Target, the hydrogenase maturation protease of a Saprospiraceae bacterium: MSDILLIGIGNISRGDDGIGWLFADEMELYFGQSVTVQKEFQLVVEDALKITEYDTVIFVDASENKLENGFEFRKVEAPHVIKTEFTSHAQTPENIIFLASDLFQNKNDAYLMEISGQDWELGEDLSEYGRQNLHHAMMFLKKWLVENMNLQLSAISESG

Starting binder, a 126-residue nanobody: DVQLVESGGGLVQAGGSLRVSCAASGRFLSSLDMGWFRQAPGKEREFVAAISWNGGSTYYADSVKGRFTISRDSAKNTVYLQMNSLKPEDTAVYYCAAVLFIYPEFLPRPNGWAYWGQGTQVTVSS

Computed backbone of the complex, before any changes:
């Protein structure tokens, strides 16, 4: 059995920057028995230790870029990318994976889901663009988890 | 946080009409798919109708198709269920439900919906 952590990143009070948190809430609804869900304003150094507890880590964040198909899902490669340019501020997924590998000999698989938004103002609603991209990304990840991690949807299993 | 409050239930004669409403409050209200379920005494909660976040799609259980109409007023964050040609079999507690995205395979399943109201009683007398 694979232990999976999904971390939704962003600011729920800033329009489409809330996408990561809403994605996390939807994942908890459908996969909460199989996927551990966490919501964060930003990644911090302490996350490097937390992720060592899991076999697979999925980071979800909004993007200011207009990505093809509205989202991008990719593996996060750990080691050599950022060895010398650490800042004291928010960490990237790559930095967290590097720290986990360097400090704790972490060997888990990590992935990044980036979802395009367009509205970043104070406010609680998603733009139509951001909502549609979140939906497409969610459909992709649900399929990917079923096919690659042999997971079943929580809502289906609870209906019996 | 999303809260759903139903209203408009009551007693009506068979063949009559009744409209129930669901007012939503909280975050991301204009982004939610919404629907209605009902539960008669001794029966499981069953799907009645659903409407997409933008009102572009509506869905109905076969038992109510042609008699019930779901609609929404996005300005008021309110969803309506107009129930016509009511039958004693329609007697139930009617629950409003919401979720950010409803998927076809989960549409009739209570577990596919994240937020629920407290319900409003509809009683159809013969």
């Amino acid at each position: 059995m694979s232990d999976i952590l999904l971390i939704g990143i962003g600011n729920i009070s800033r329009g489409d920057d809330g996408i990561g948190w809403l994605f996390a809430d939807e994942m908890e609804l459908y996969f909460g028995q199989s996927v551990t869900v966490q919501k964060e304003f930003q990644l911090v150094v302490e996350d490097a230790l937390k992720i060592t507890e899991y076999d697979t880590v999925i980071f979800v964040d909004a993007s200011e870029n207009k990505l093809e198909n509205g989202f991008e899902f990719r593996k996060v490669e750990a080691p050599h990318v950022i060895k010398t340019e650490f800042t004291s501020h928010a960490q990237t997924p790559e930095n967290i994976i590097f720290l986990a590998s360097d400090l704790f000999q972490n060997k888990n698989d990590a992935y990044l889901m980036e979802i395009s938004g367009q509205d970043w103002e104070l406010g609680e609603d998603l733009s139509e663009y951001g909502r549609q991209n979140l939906h497409h990304a969610m459909m992709f990840l649900k399929k990917w988890l079923v096919e690659n991690m042999n997971l079943q949807l929580s809502a289906i299993s609870e209906s019996g | 946080d999303v809260q759903l409050v139903e209203s408009g239930g009551g007693l009506v004669q068979a063949g009559g009409s009744l409209r129930v409403s669901c007012a939503a409050s909280g975050r991301f209200l204009s982004s939610l798919d919404m629907g209605w379920f009902r539960q008669a005494p001794g029966k499981e909660r069953e799907f009645v109708a659903a409407i997409s976040w933008n009102g572009g799609s509506t869905y109905y259980a076969d038992s109510v198709k042609g008699r019930f109409t779901i609609s929404r007023d996005s300005a008021k964050n309110t969803v309506y269920l107009q129930m016509n040609s009511l039958k004693p079999e329609d007697t139930a507690v009617y629950y409003c439900a919401a979720v950010l995205f409803i998927y076809p395979e989960f549409l009739p399943r209570p577990n596919g919906w994240a937020y629920w109201g407290q319900g409003t009683q509809v009683t159809v007398s013969s």

The site spanned target helices bearing Leu22 to Tyr30 and Glu128 to Lys142, along with nearby loops. The nanobody's CDR1 lay against target Ile12, Leu22, Asp125 and Leu126, and CDR2 sat by Glu128. CDR3 crossed the helices and reached the target's C-terminal tail, and all three CDRs met target Arg131. Numbering is sequential along each chain and follows no antibody scheme.

Every structure and binding outcome here was computed, and none was measured. Each design was compared with its parent, the best design up to that point.

The first design was E105M+A114W, both in CDR3. Binder Glu105 had no consistent partner on the target, and Ala114 only grazed target Leu29. The predicted effect was strongly unfavorable for binding. The variant could not be placed reliably on the target, so its contacts offered no explanation. Tryptophan may have been too bulky for the space, but neither mutation was tried alone, and both were dropped.

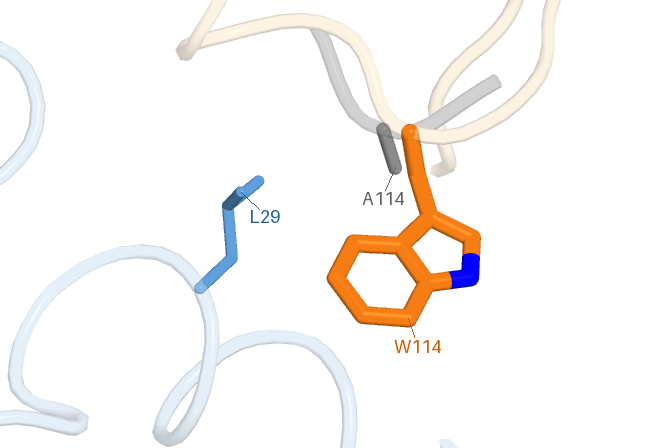
A114W beside target Leu29, with the old side chain in gray, the new one in orange and the target in blue. Only one of the repeated predictions is pictured each time, with dashes for its possible hydrogen bonds; the text goes by what most predictions agree on, which may be fewer bonds.

W53K replaced the CDR2 tryptophan that rested against target Glu128 and Arg131. After this mutation, the predicted affinity was much lower, and no dependable binding mode emerged. Lysine could in principle pair with Glu128, but it probably cost a broad packing surface while bringing a positive charge close to Arg131.

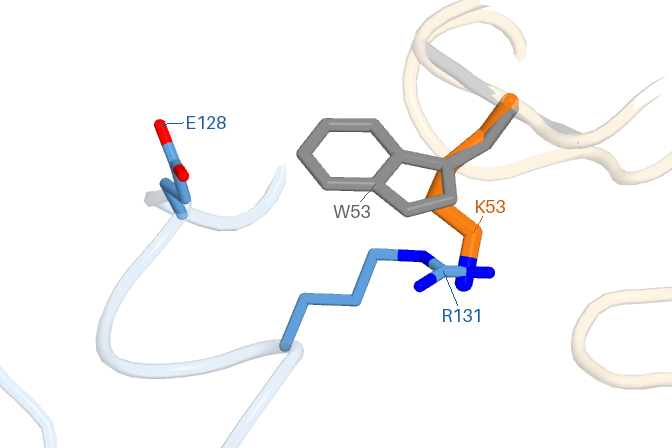
W53K laid onto the parent's pose, with target Glu128 and Arg131.

S31Y enlarged a CDR1 serine that shared a backbone hydrogen bond with target Arg131. Introducing it sharply decreased the computed affinity and left the binder's placement uncertain. Tyrosine has the same backbone as serine, so the likelier difficulty was fitting a large ring beside the arginine.

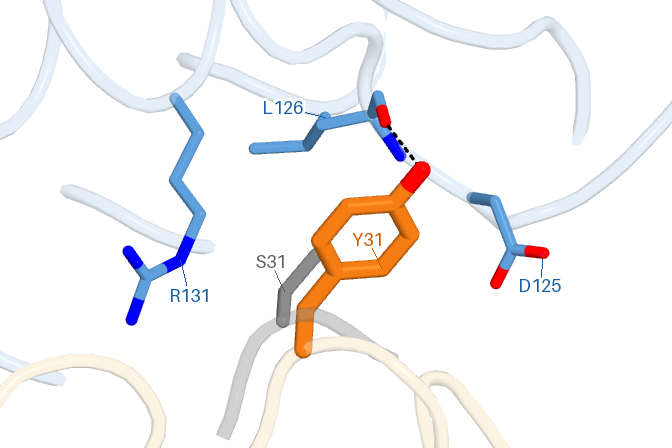
S31Y with target Asp125, Leu126 and Arg131.

F101G removed a CDR3 side chain that lay against target Arg131, Leu134 and His135, from a residue that also made a backbone hydrogen bond to target Tyr30. The main finding was a much weaker predicted interaction, with no credible complex. Glycine offers no side chain to cover this patch and makes a loop more flexible, and either could have contributed.

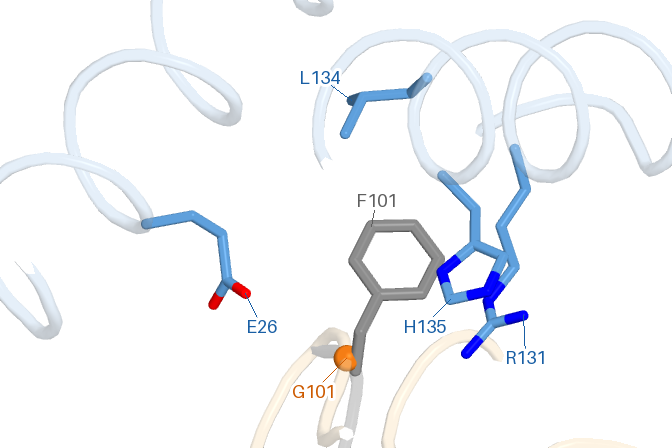
F101G laid onto the parent's pose, with target Glu26, Arg131, Leu134 and His135.

F101Y added a hydroxyl to the same ring, the one facing target Arg131, Leu134 and His135. Its modelled effect on binding was strongly unfavorable. Again there was no trustworthy pose to inspect. The position may have had no room for extra length, or no partner for a buried polar group.

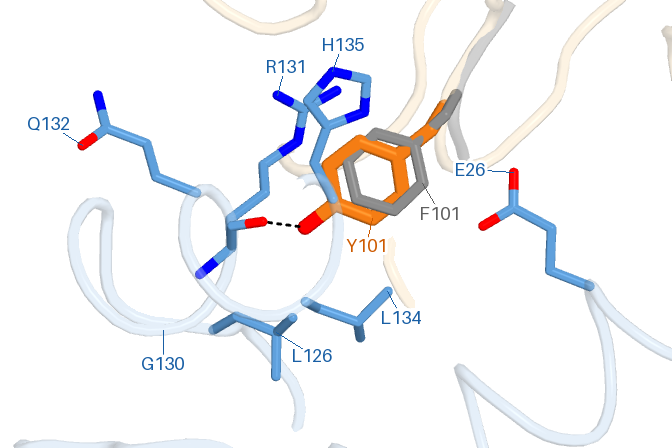
F101Y among target residues including Glu26, Arg131, Leu134 and His135.

N111V changed a CDR3 asparagine that touched target Ala155 and hydrogen-bonded to the backbone of Ala155 and Glu158. Afterward, the predicted affinity was about the same. Valine gave up the hydrogen bonds but stayed against Ala155, while binder Leu100 gained contact with target Leu22. Bonds to a probably mobile tail may have been worth little. The starting design remained the parent.

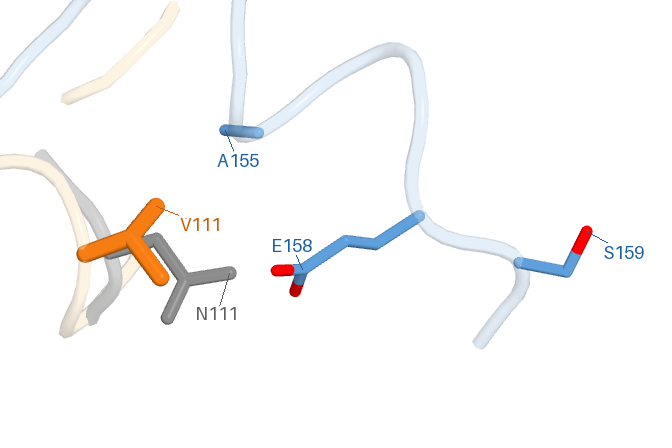
N111V with target Ala155, Glu158 and Ser159.

R109G took away a CDR3 arginine that only brushed target Ala155 and Ile156. Introducing it left the computed affinity essentially unchanged. Glycine made glancing contact with target Ser157 and Ser159. Elsewhere, target Glu124 gained a salt bridge to binder Arg27 and a main-chain hydrogen bond to binder Phe28. The Arg109 side chain seemed to contribute little, and the mutation was not kept.

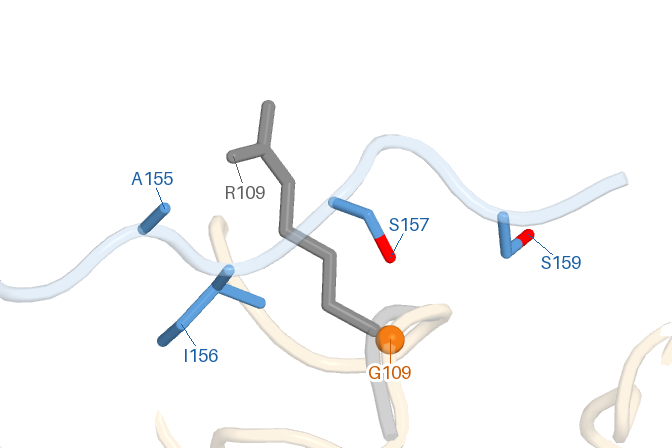
R109G with target Ala155, Ile156, Ser157 and Ser159.

Y103F removed the hydroxyl from a CDR3 tyrosine seated among target Tyr30, His135, Met139 and Lys142. The point to note is that it greatly strengthened the predicted interaction. Phenylalanine kept Tyr30, Met139 and Lys142, left His135, and reached target Met138 and Leu153. Among other shifts, binder Ser31 settled against target Arg131 as binder Phe101 lost that contact, and binder Leu100 met target Leu22. Burying a hydroxyl costs its bonds to water, so this largely nonpolar pocket probably suited the plain ring better. This design became the parent.

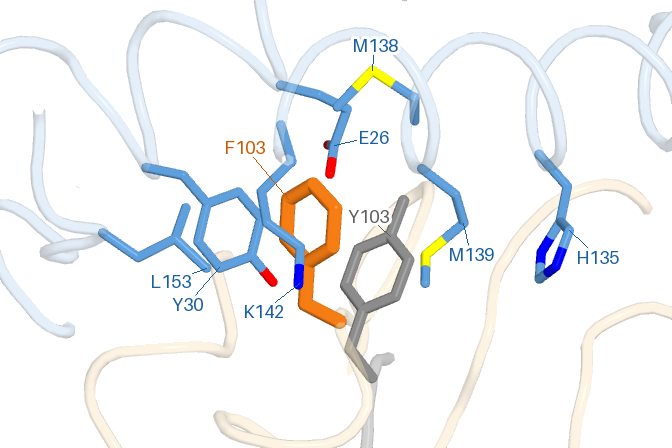
Y103F among target residues including Tyr30, Met138, Met139, Lys142 and Leu153.

F106L exchanged a CDR3 ring, by then touching target Tyr30, Leu153 and Ser154, for a smaller aliphatic side chain. The predicted effect was favorable for binding. Leucine retained Tyr30 and Leu153, binder Phe103 reached target Phe31, and binder Arg27 formed a salt bridge with target Glu124, although CDR1 lost hydrogen bonds to Glu124 and Asp125. The smaller hydrophobe may have let CDR3 sit more snugly. The parent now carried Y103F+F106L.

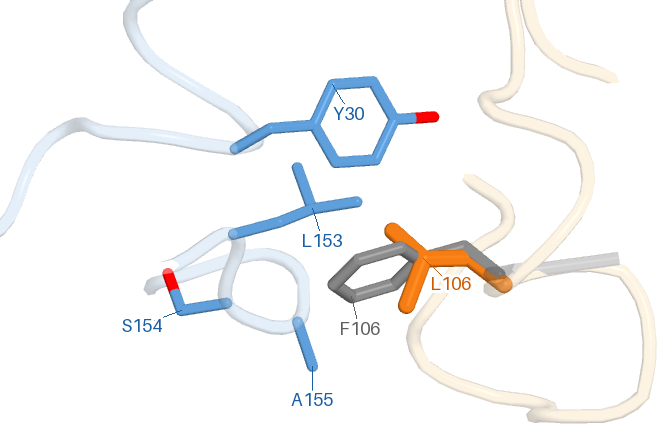
F106L with target Tyr30, Leu153, Ser154 and Ala155.

L106N put a polar residue of similar size where the leucine met target Tyr30 and Leu153. After this change, the modelled affinity was far lower. Asparagine kept only Tyr30, and binder Asn111 came away from target Ala155. Since both phenylalanine and leucine had reached Leu153, the position appeared to need a nonpolar side chain, and leucine stayed.

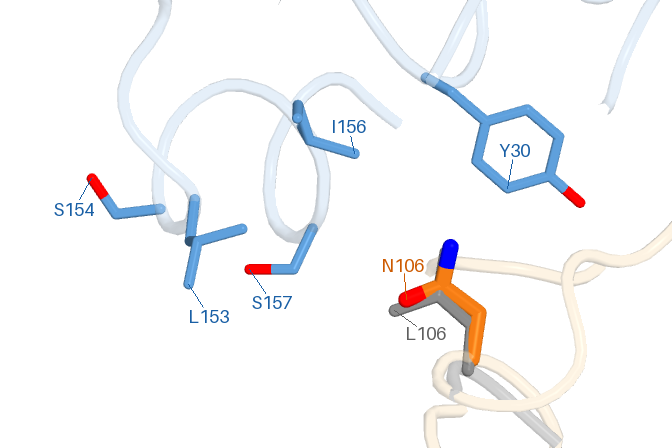
L106N with target Tyr30, Leu153, Ser154, Ile156 and Ser157.

W53Y placed a smaller aromatic in CDR2, where the parent's tryptophan covered target Glu128, Arg131 and Gln132. Introducing it greatly decreased the predicted affinity. Tyrosine still lay against Glu128 and Arg131 and even hydrogen-bonded to Glu128, but it missed Gln132, and binder Phe101 and Pro104 lost target Met139. Together with W53K, this suggested that the breadth of the indole mattered more than an added polar group.

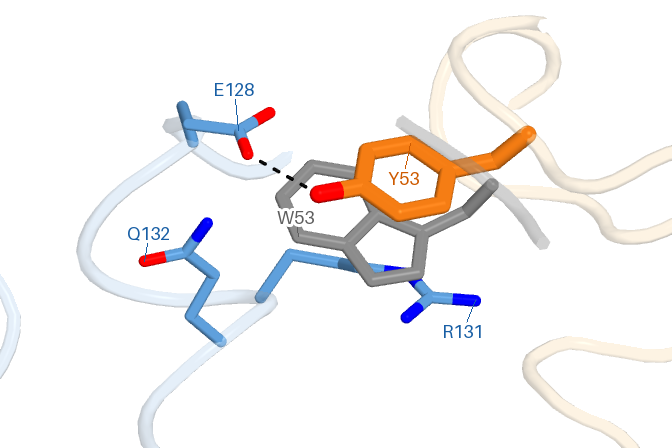
W53Y with target Glu128, Arg131 and Gln132.

D33L replaced the CDR1 aspartate that formed a salt bridge with target Arg131. What stood out was how severely it weakened the computed interaction, leaving no convincing bound arrangement. Leucine cannot balance a charge, so the arginine was probably left enclosed by binder loops without its counter-ion.

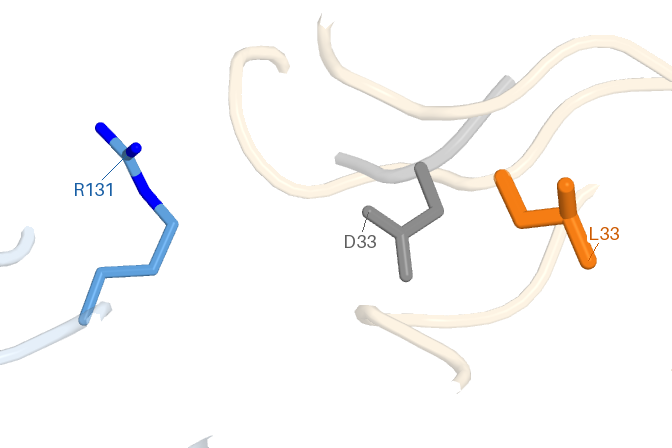
D33L beside target Arg131.

L100F enlarged a CDR3 leucine that touched target Leu22, Glu26 and Leu134 and made a backbone hydrogen bond to Arg131. The expected effect on binding was roughly neutral. Phenylalanine kept all of these except Leu134, and CDR1 gained contacts with target Asp125 and Leu126. A larger hydrophobe was apparently tolerated without net benefit, so the parent kept leucine.

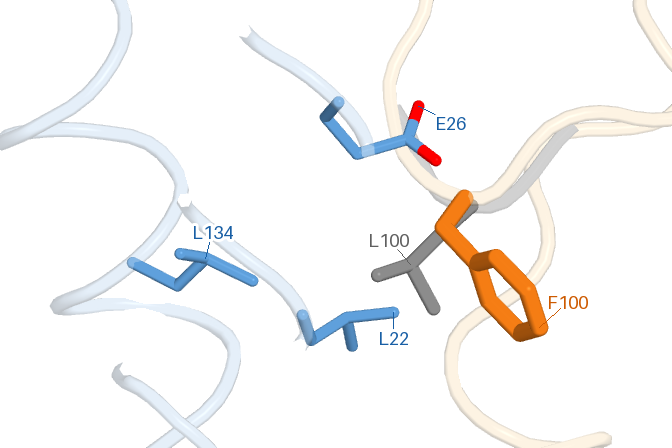
L100F with target Leu22, Glu26 and Leu134.

L100G stripped that same leucine side chain from its place against target Leu22, Glu26 and Leu134. With glycine there, the predicted affinity was lower. Backbone hydrogen bonds linked the residue to target Glu26 and Arg131, but its packing was gone, as was the salt bridge from binder Arg27 to target Glu124. The backbone seemed to do part of this position's work, with a nonpolar side chain supplying the rest.

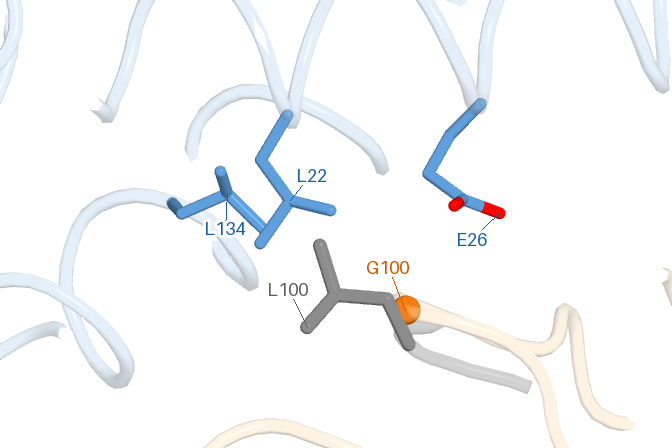
L100G with target Leu22, Glu26 and Leu134.

F101V+R109V put two valines into CDR3. In the parent, Phe101 lay against target Glu26, His135, Met138 and Met139, with backbone hydrogen bonds to Glu26 and Tyr30, while binder Arg109 had no lasting target contact. Introducing the pair increased the predicted affinity, and both were kept. Val101 retained only the backbone bond to Glu26, Val109 found no regular partner, and binder Phe28 gained contact with target Asp125. These contacts did not readily explain the gain. Branched valines might have steadied the loop in a way glycine could not, without the bulk of tyrosine at 101, but neither mutation can be credited alone.

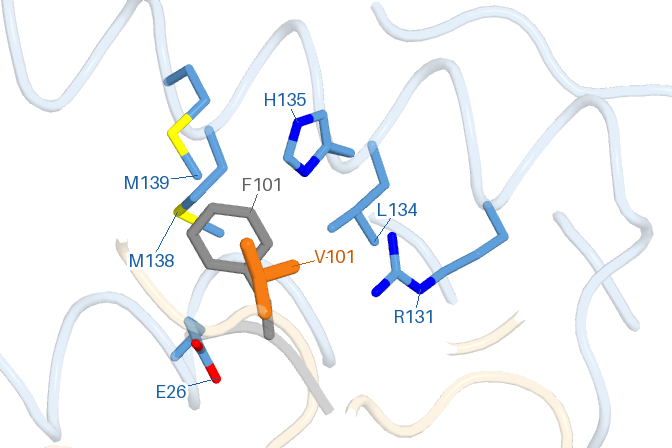
F101V with target Glu26, Arg131, Leu134, His135, Met138 and Met139.

The best design overall was F101V+Y103F+F106L+R109V, predicted to bind far better than the start: DVQLVESGGGLVQAGGSLRVSCAASGRFLSSLDMGWFRQAPGKEREFVAAISWNGGSTYYADSVKGRFTISRDSAKNTVYLQMNSLKPEDTAVYYCAAVLVIFPELLPVPNGWAYWGQGTQVTVSS

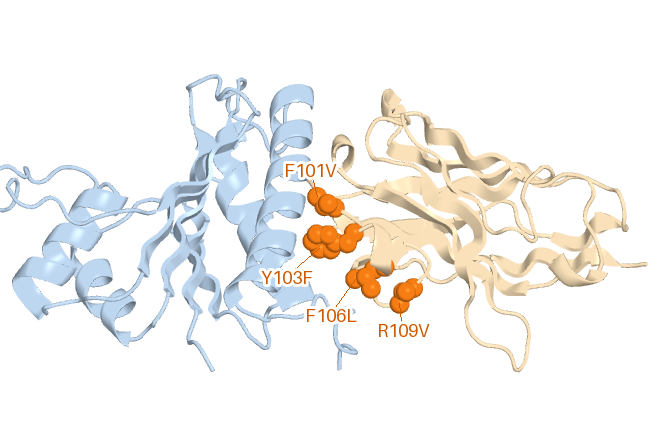
The whole final complex, with the target in pale blue, the binder in pale orange and the side chains that differ from the start as orange spheres.

The predictions favored a binder that held target Arg131 closely, with an acidic Asp33 to pair with it, a small Ser31 beside it and a broad Trp53 across it and its helical neighbors. Binder Phe28, never varied, covered the adjoining target patch around Ile12, Leu22 and Leu126.

In CDR3 they favored nonpolar side chains of fitting size: phenylalanine at 103 among target Tyr30, Met138 and Met139, leucine at 106 against target Tyr30 and Leu153, and leucine or phenylalanine at 100 by target Leu22. Valine served at 101, at least alongside Val109. Single changes at binder positions 109 and 111, near the end of the target's tail, made little difference. The predictions disfavored hydroxyl-bearing rings at 101 and 103, a polar residue at 106, glycine at 100 or 101, bulk at 31, and giving up either the charge at 33 or the tryptophan at 53.